# Fitting a minibinder to the loops of a cupin barrel

A protein surface made largely of loops poses an awkward chemical problem. Its nonpolar side chains are best shielded from water, while the charges and backbone groups beside them need either water or a well-placed partner. The site considered here, on a cupin 2 conserved barrel domain-containing protein from an unclassified Synechococcus, mixes tyrosines, prolines and leucines with lysines and an aspartate. All structures and binding outcomes below were computed, not measured.

Target sequence: MIRITLTAAALLLVASGTQRVLAEQVEQQPDPIASEVVLQASSSWKGDQYKYPQGTPLITVKTILFQPGAKSKPHSHDMPGAALIQQGELLCAVPVKGPAKHFVEGDVLPTTFKNDLHTCENTGTDVAKVLVFYAGAVGLPTSYYIQK

Starting 74-residue minibinder: GFYDRPPLKEVTIPYKDGRTDIVVVDPASPDEPDRLMVKIAPPGVSPQDSDVPTYLQKSMEEADAFIEELKAAA

Here is the predicted structure of the unmutated complex.
Amino acid sequence: MIRITLTAAALLLVASGTQRVLAEQVEQQPDPIASEVVLQASSSWKGDQYKYPQGTPLITVKTILFQPGAKSKPHSHDMPGAALIQQGELLCAVPVKGPAKHFVEGDVLPTTFKNDLHTCENTGTDVAKVLVFYAGAVGLPTSYYIQK
Amino acid sequence: GFYDRPPLKEVTIPYKDGRTDIVVVDPASPDEPDRLMVKIAPPGVSPQDSDVPTYLQKSMEEADAFIEELKAAA
Repeated sequence: MIRITLTAAALLLVASGTQRVLAEQVEQQPDPIASEVVLQASSSWKGDQYKYPQGTPLITVKTILFQPGAKSKPHSHDMPGAALIQQGELLCAVPVKGPAKHFVEGDVLPTTFKNDLHTCENTGTDVAKVLVFYAGAVGLPTSYYIQK
Repeated sequence: GFYDRPPLKEVTIPYKDGRTDIVVVDPASPDEPDRLMVKIAPPGVSPQDSDVPTYLQKSMEEADAFIEELKAAA
């Protein structure tokens, strides 16, 4: 008698709770494919307007490692690009255009463009790892320097 | 495409060990004729490679001077 009564009450509660739980679970289910904009830019991080290069399109993606204390030479790029700081940190500057900016793990930034010569330095204690995307052209080098 | 055109200048720089660099001068873009790229291609590297060492010069006179510095250091 006690087993039958508990089973009947449990079925009624499960029926009511199941309908509410299923509805809430369906409404709260995340989309199976979700997206988020992490960068949208028509200008470099210093504000220079991008222009796609002439010629046959060529995408180049590089991984760049900066040992602690490593500092790049002044350089720039003649195509739009985006960089993800995958690990560590970088202090980057365009010396003639104001203060340095600190980029940390997870940051995504639009790379410098044309005459904005920049340096990046790993001021941290860990290796800095950067993934850089360039929207370039066949025959156009991804970087240029001023002096050897 | 624009970057497939012949270089404005091409120079060969020999090293003492018999290896040579190919140095070319290319315009950076069609709308900036005074913005020149001096590309230094070591043996086995094409001047068309995305990673070719490249130095920006503001005139052919600057590019010529840079090339003479490279020759003197070879």

In the starting model, the binder's fourth strand ran along the target's C-terminal stretch, with T54 and L56 hydrogen-bonded to the backbone of target Y145. Binder M37, K39 and V52 gathered around target P141, and binder R35 formed a salt bridge with target D78. Each candidate made one substitution in the working design, the best up to that point, and was compared with it.

## S50→D

Checked in silico, S50→D looked like a downgrade in binding. The binder's loop serine had formed a backbone hydrogen bond with target T142. Aspartate kept it, touched target L58 and added a hydrogen bond to the backbone of target G139. The cost of partly burying a charge may have outweighed these gains.

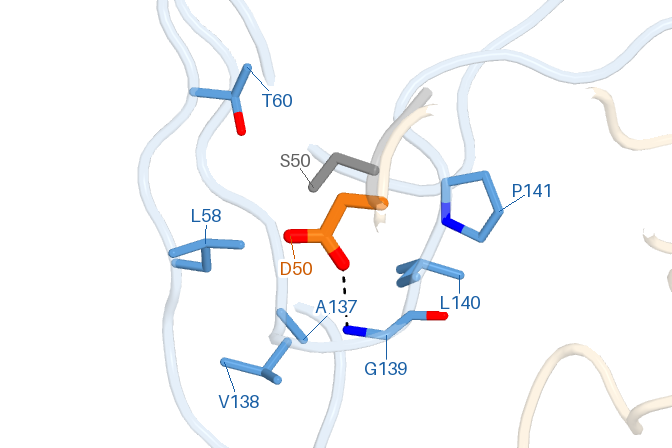
S50→D near target L58, G139, L140 and P141, with the old side chain gray, the new one orange and target residues blue. Only one of the repeated predictions is pictured each time, with dashes for its possible hydrogen bonds; the text counts only contacts that most of the models share.

## S50→I

The binder with S50→I was predicted to underperform the working design by a wide margin. No reliable binding arrangement emerged, so the fate of the bond to target T142 was unknown. Since both a charged and a branched nonpolar replacement fared poorly, this loop position may suit something small and neutral.

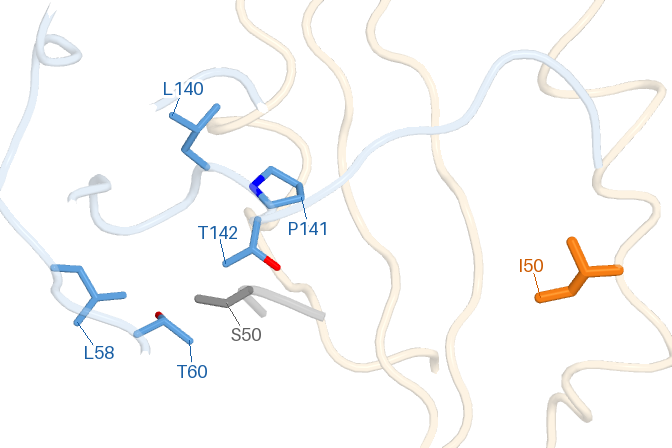
S50→I overlaid on the earlier design's pose, near target L58, P141 and T142.

## L56→I

L56→I did essentially nothing to predicted binding, and leucine stayed. On the binder's fourth strand, both isomers rested against target Y144 and I146 and bonded to the backbone of Y145. Moving the branch point apparently mattered little.

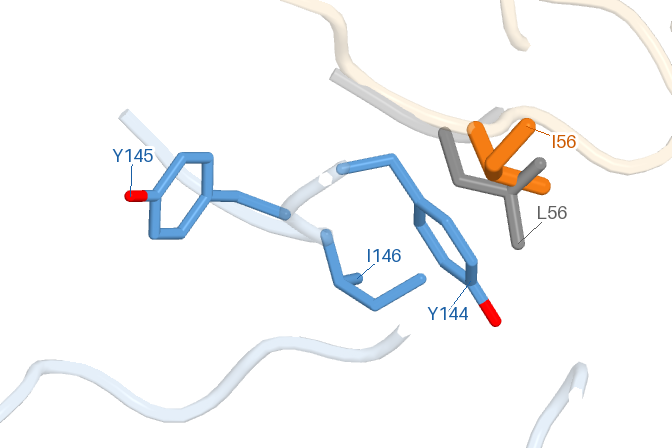
L56→I beside target Y144, Y145 and I146.

## Q48→N

In silico, Q48→N looked like a wash and was not kept. The binder's loop glutamine had only grazed target G139. The shorter asparagine sat against it more fully, and binder S50 gained another hydrogen bond to target T142, yet these additions brought no clear predicted benefit.

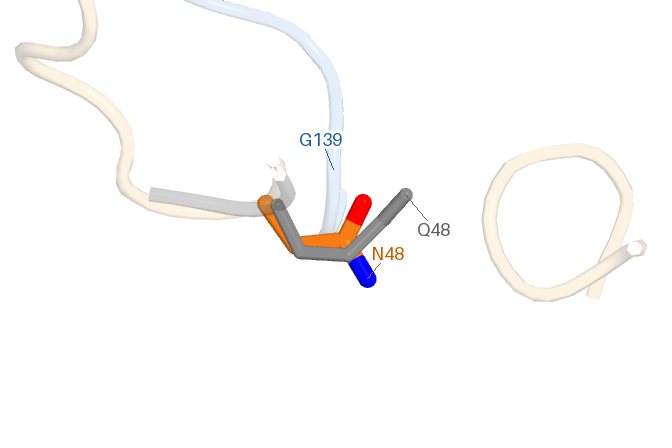
Q48→N beside target G139.

## V52→N

The binder with V52→N fell far behind the working design in predicted binding. Valine, in a binder loop, had leaned on the ring of target P141, whereas asparagine found no lasting partner. The backbone bond between binder S50 and target T142 also vanished, as did the contact between binder Y55 and target K148. New contacts from binder F66 and E69 to target Q147 did not compensate. A polar amide is probably a poor cover for proline's hydrocarbon ring.

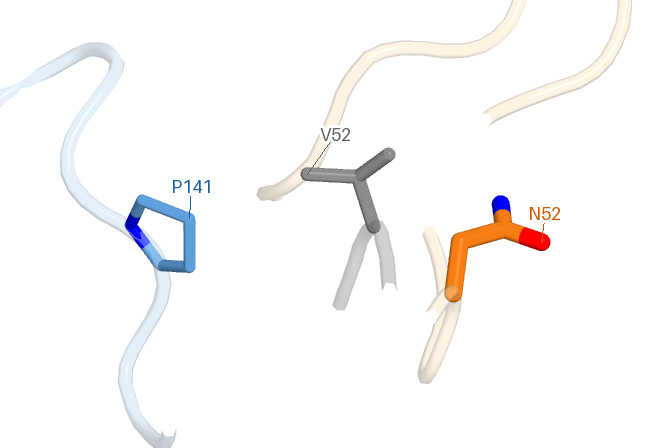
V52→N beside target P141.

## R35→K

R35→K reduced predicted binding. From the binder's third strand, arginine had paired with target D78 and hydrogen-bonded to Y144, despite lying near the positive K114. Lysine merely brushed target N115. It preserved the charge but probably lacked the reach and multiple hydrogen-bond donors of arginine's guanidinium group.

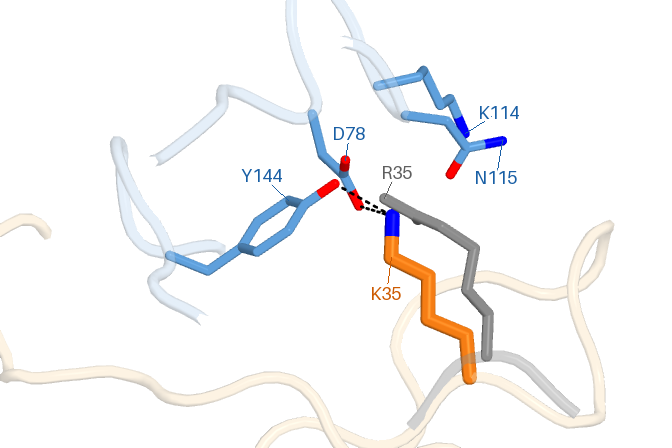
R35→K among target D78, K114, N115 and Y144.

## S29→W

S29→W came out of the computation as an upgrade in binding and entered the working design. The binder's loop serine had scarcely reached target K114. Tryptophan spread across target K51, Y52, P53, D78, F113 and K114, while binder Y3 gained contact with target Q54 and binder R35 settled against K114. The broad indole likely suited a patch of rings and lysine hydrocarbon chains that serine had left uncovered.

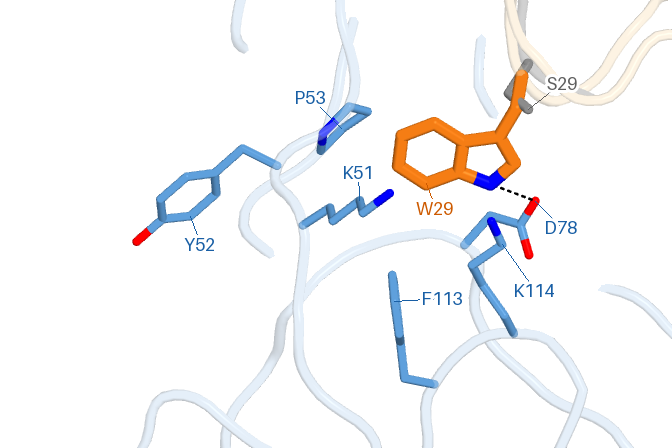
S29→W among target K51, Y52, P53, D78, F113 and K114.

## L56→K

The binder with L56→K was predicted to bind far more weakly than the working design, which now carried W29. Lysine kept leucine's contacts with target Y144 and Y145 and added a salt bridge to D78. However, binder W29 lost touch with target K51, P53 and D78 and met L140 instead, while binder E32 came close to the like-charged D78. The new ion pair may have come at the expense of the tryptophan's fit.

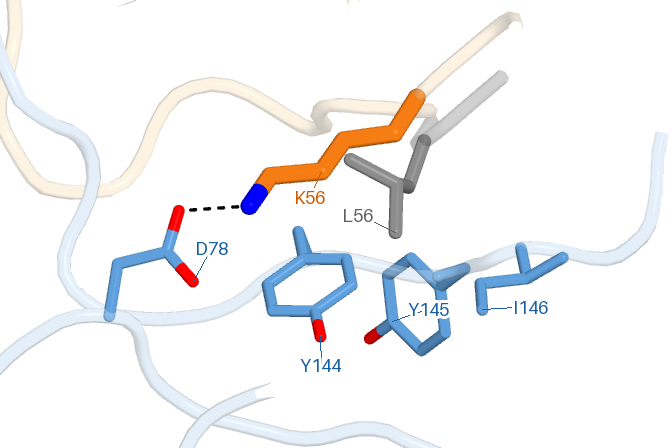
L56→K near target D78, Y144, Y145 and I146.

## L56→M

L56→M improved predicted binding, and methionine joined W29 in the working design. Like leucine, it lay against target Y144 and bonded to the backbone of Y145, so the contacts alone did not explain the gain. Its flexible, unbranched chain may have fitted the tyrosine ring more comfortably.

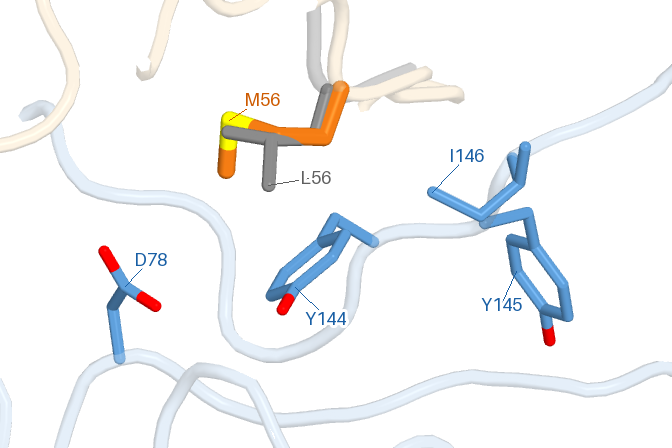
L56→M near target D78, Y144, Y145 and I146.

## Y55→R

Modelled binding dropped sharply with Y55→R. On the binder's fourth strand, tyrosine had lain along target Y145, Q147 and K148. Arginine retained only Y145, and a salt bridge between binder D51 and target K62 did not make up the difference. An aromatic face probably suited this stretch better than a positive charge near K148.

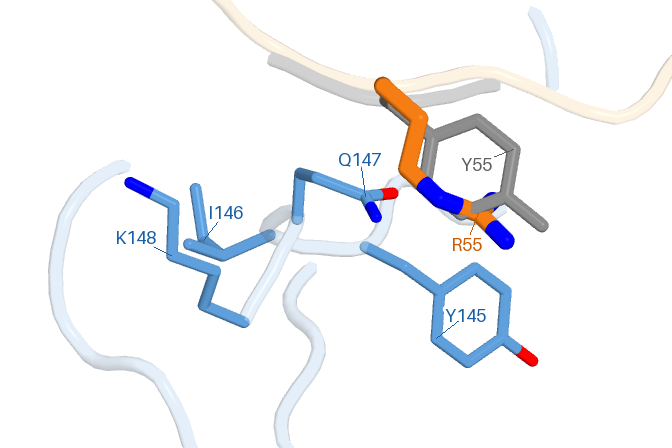
Y55→R alongside target Y145, I146, Q147 and K148.

## M56→F

The binder with M56→F was expected to fall well short of the working design. Phenylalanine preserved the contacts with target Y144 and Y145 and also reached I146. Elsewhere, binder Y3 met target P53, and binder D31 and D51 paired with target K51 and K62, respectively. These favorable-looking changes left the result unexplained, although a rigid ring may have been hard to accommodate.

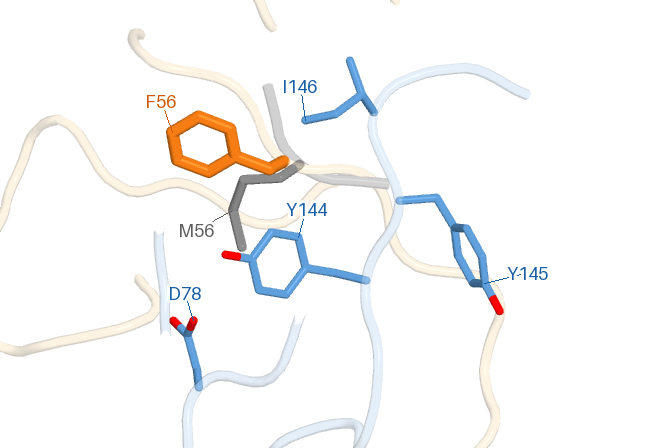
M56→F near target D78, Y144, Y145 and I146.

## F66→E

F66→E greatly reduced predicted binding, leaving no dependable model of the complex. The phenylalanine, on the binder's helix, had made only glancing contact with target I146 and K148. So large an effect suggested that it might support the binder's own fold, a job ill suited to a charged glutamate.

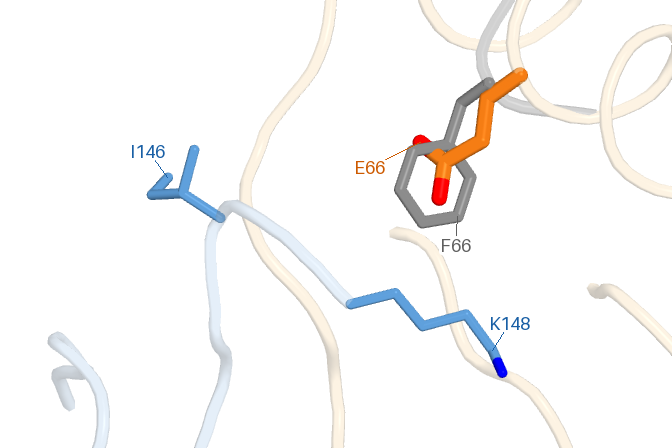
F66→E overlaid on the earlier design's pose, near target I146 and K148.

## M56→E

In silico, M56→E looked like a severe downgrade, and the binder could not be placed with confidence. Methionine had offered target Y144 a nonpolar surface, whereas glutamate would bring a negative charge near target D78. As lysine had also fared badly here, the position probably disfavored charge of either sign.

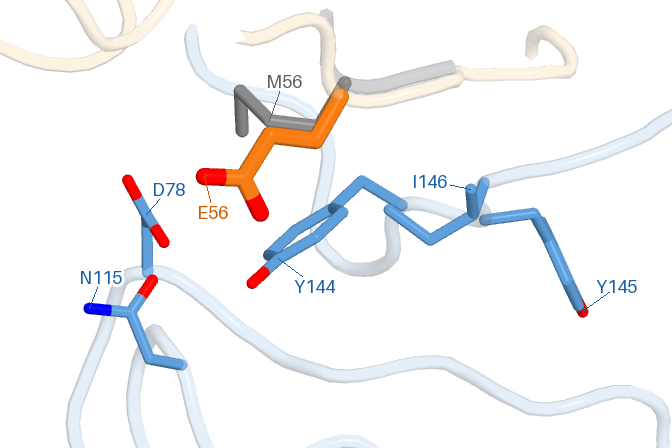
M56→E overlaid on the earlier design's pose, near target D78, N115, Y144 and I146.

## Q57→E

The binder with Q57→E trailed the working design badly in predicted binding. The glutamine, on the fourth strand, had just skimmed target I146, and glutamate held no consistent contact. The binder shifted position, and its R35, M37 and Y55 lost their respective contacts with target Y144, P141 and K148. Why an added charge at so marginal a contact had this effect was unclear.

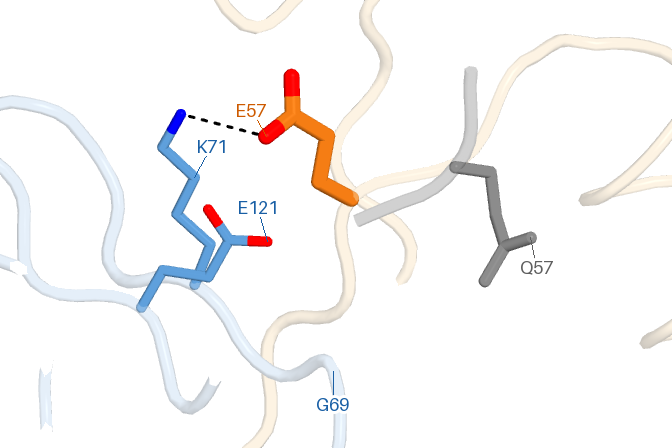
Q57→E with the old binder overlaid on the new pose, near target G69, K71 and E121.

## W29→E

W29→E lowered predicted binding. Tryptophan had covered target K51, Y52, P53, D78 and K114. Glutamate traded that coverage for a salt bridge with K114 and an unfavorable approach to D78, while binder D51 paired with target K62. A patch bearing both charges seemed better served by a large neutral ring.

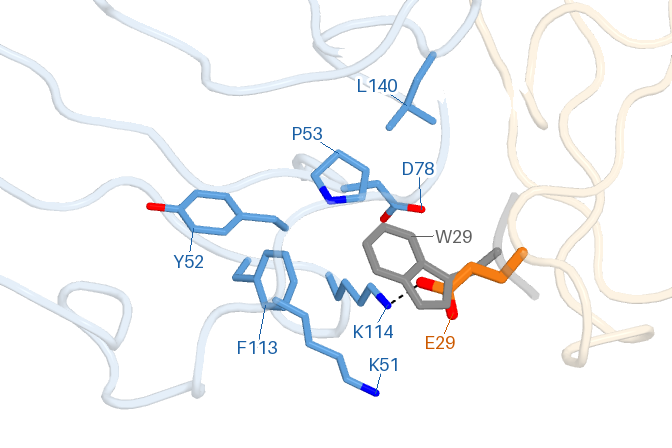
W29→E among target K51, Y52, P53, D78, F113 and K114.

## V52→W

Computed binding was far poorer with V52→W, and no trustworthy complex emerged. The binder's valine had fitted against target P141, where tryptophan may simply have been too bulky. Together with the asparagine result, this suggested a need for a side chain both compact and nonpolar.

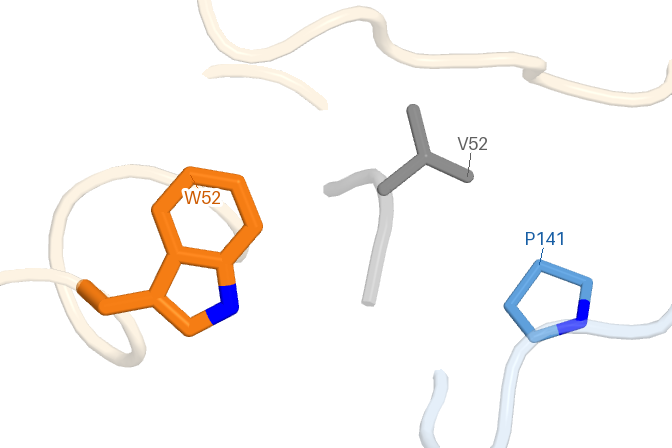
V52→W overlaid on the earlier design's pose, beside target P141.

## R35→K alongside W29 and M56

In this newer background, the binder with R35→K was predicted to underperform the working design severely. This time lysine kept the salt bridge with target D78 and hydrogen-bonded to N115, and binder D31 paired with target K51. Arginine's packing against target K114 was gone, however, as was its hydrogen bond to Y144. Both lysine candidates lacked that bond, suggesting that arginine contributed more than charge.

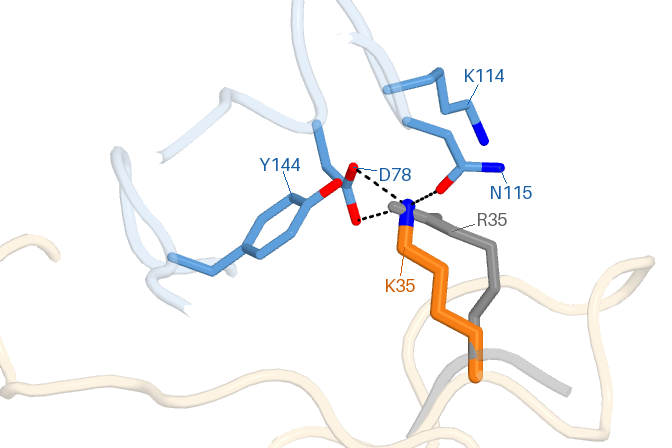
R35→K among target D78, K114, N115 and Y144.

## L70→T

L70→T caused a large fall in predicted binding and gave no credible bound arrangement. Leucine, on the binder's helix, had rested against target K148. Threonine is shorter, more polar and less favorable in helices, so it may have weakened that contact, the helix itself, or both.

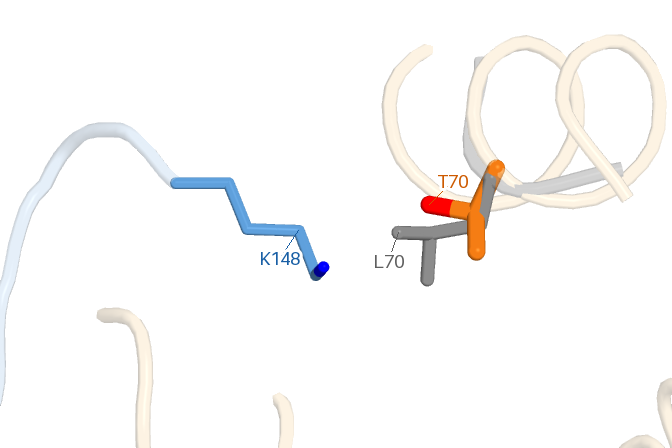
L70→T overlaid on the earlier design's pose, beside target K148.

## The resulting design

The best design overall carried S29→W and L56→M. It was predicted to bind far better than the starting minibinder, and its interface was modelled with confidence.

Final sequence: GFYDRPPLKEVTIPYKDGRTDIVVVDPAWPDEPDRLMVKIAPPGVSPQDSDVPTYMQKSMEEADAFIEELKAAA

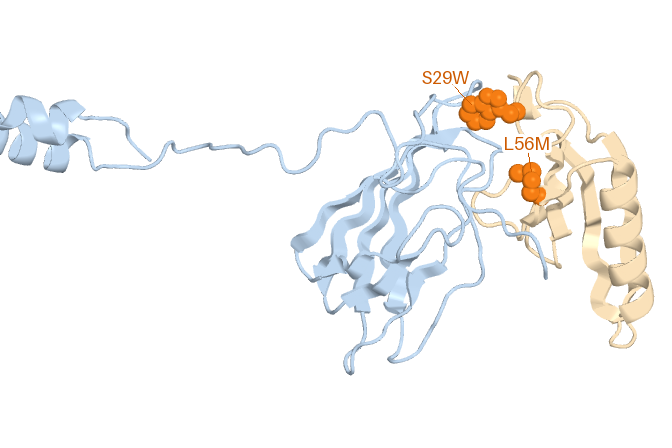
The final complex, with the target pale blue, the binder pale orange and the side chains changed by S29→W and L56→M as orange spheres.

## What the predictions favor

The predictions favor a binder that pairs its strand with the backbone of target Y145, through binder positions 54 and 56, and surrounds that pairing with well-fitted side chains. Binder position 56 needs an uncharged, nonaromatic residue against target Y144, with methionine ahead of leucine and isoleucine about level with leucine. Next door, tyrosine at 55 suits target Y145, Q147 and K148.

In the binder's loops, the models favor tryptophan at 29 over the patch around target Y52, P53 and K114, compact nonpolar valine at 52 against target P141, and small neutral serine at 50 beside target T142. Arginine at binder position 35 links target D78 and Y144 in a way lysine did not reproduce. Binder Y3, E32, M37, K39 and T54 also sit in the final interface, but their side chains went untested.

The predictions argue against charge at binder position 56, acidic residues at 29, 50 and 57, arginine at 55, and extra bulk at 50 or 52. They also favor keeping the helix residues F66 and L70 hydrophobic, however modest their contact with the target. New salt bridges appeared in several candidates with poorer predicted binding, so an ion pair is a weak reason to give up a good fit at this site.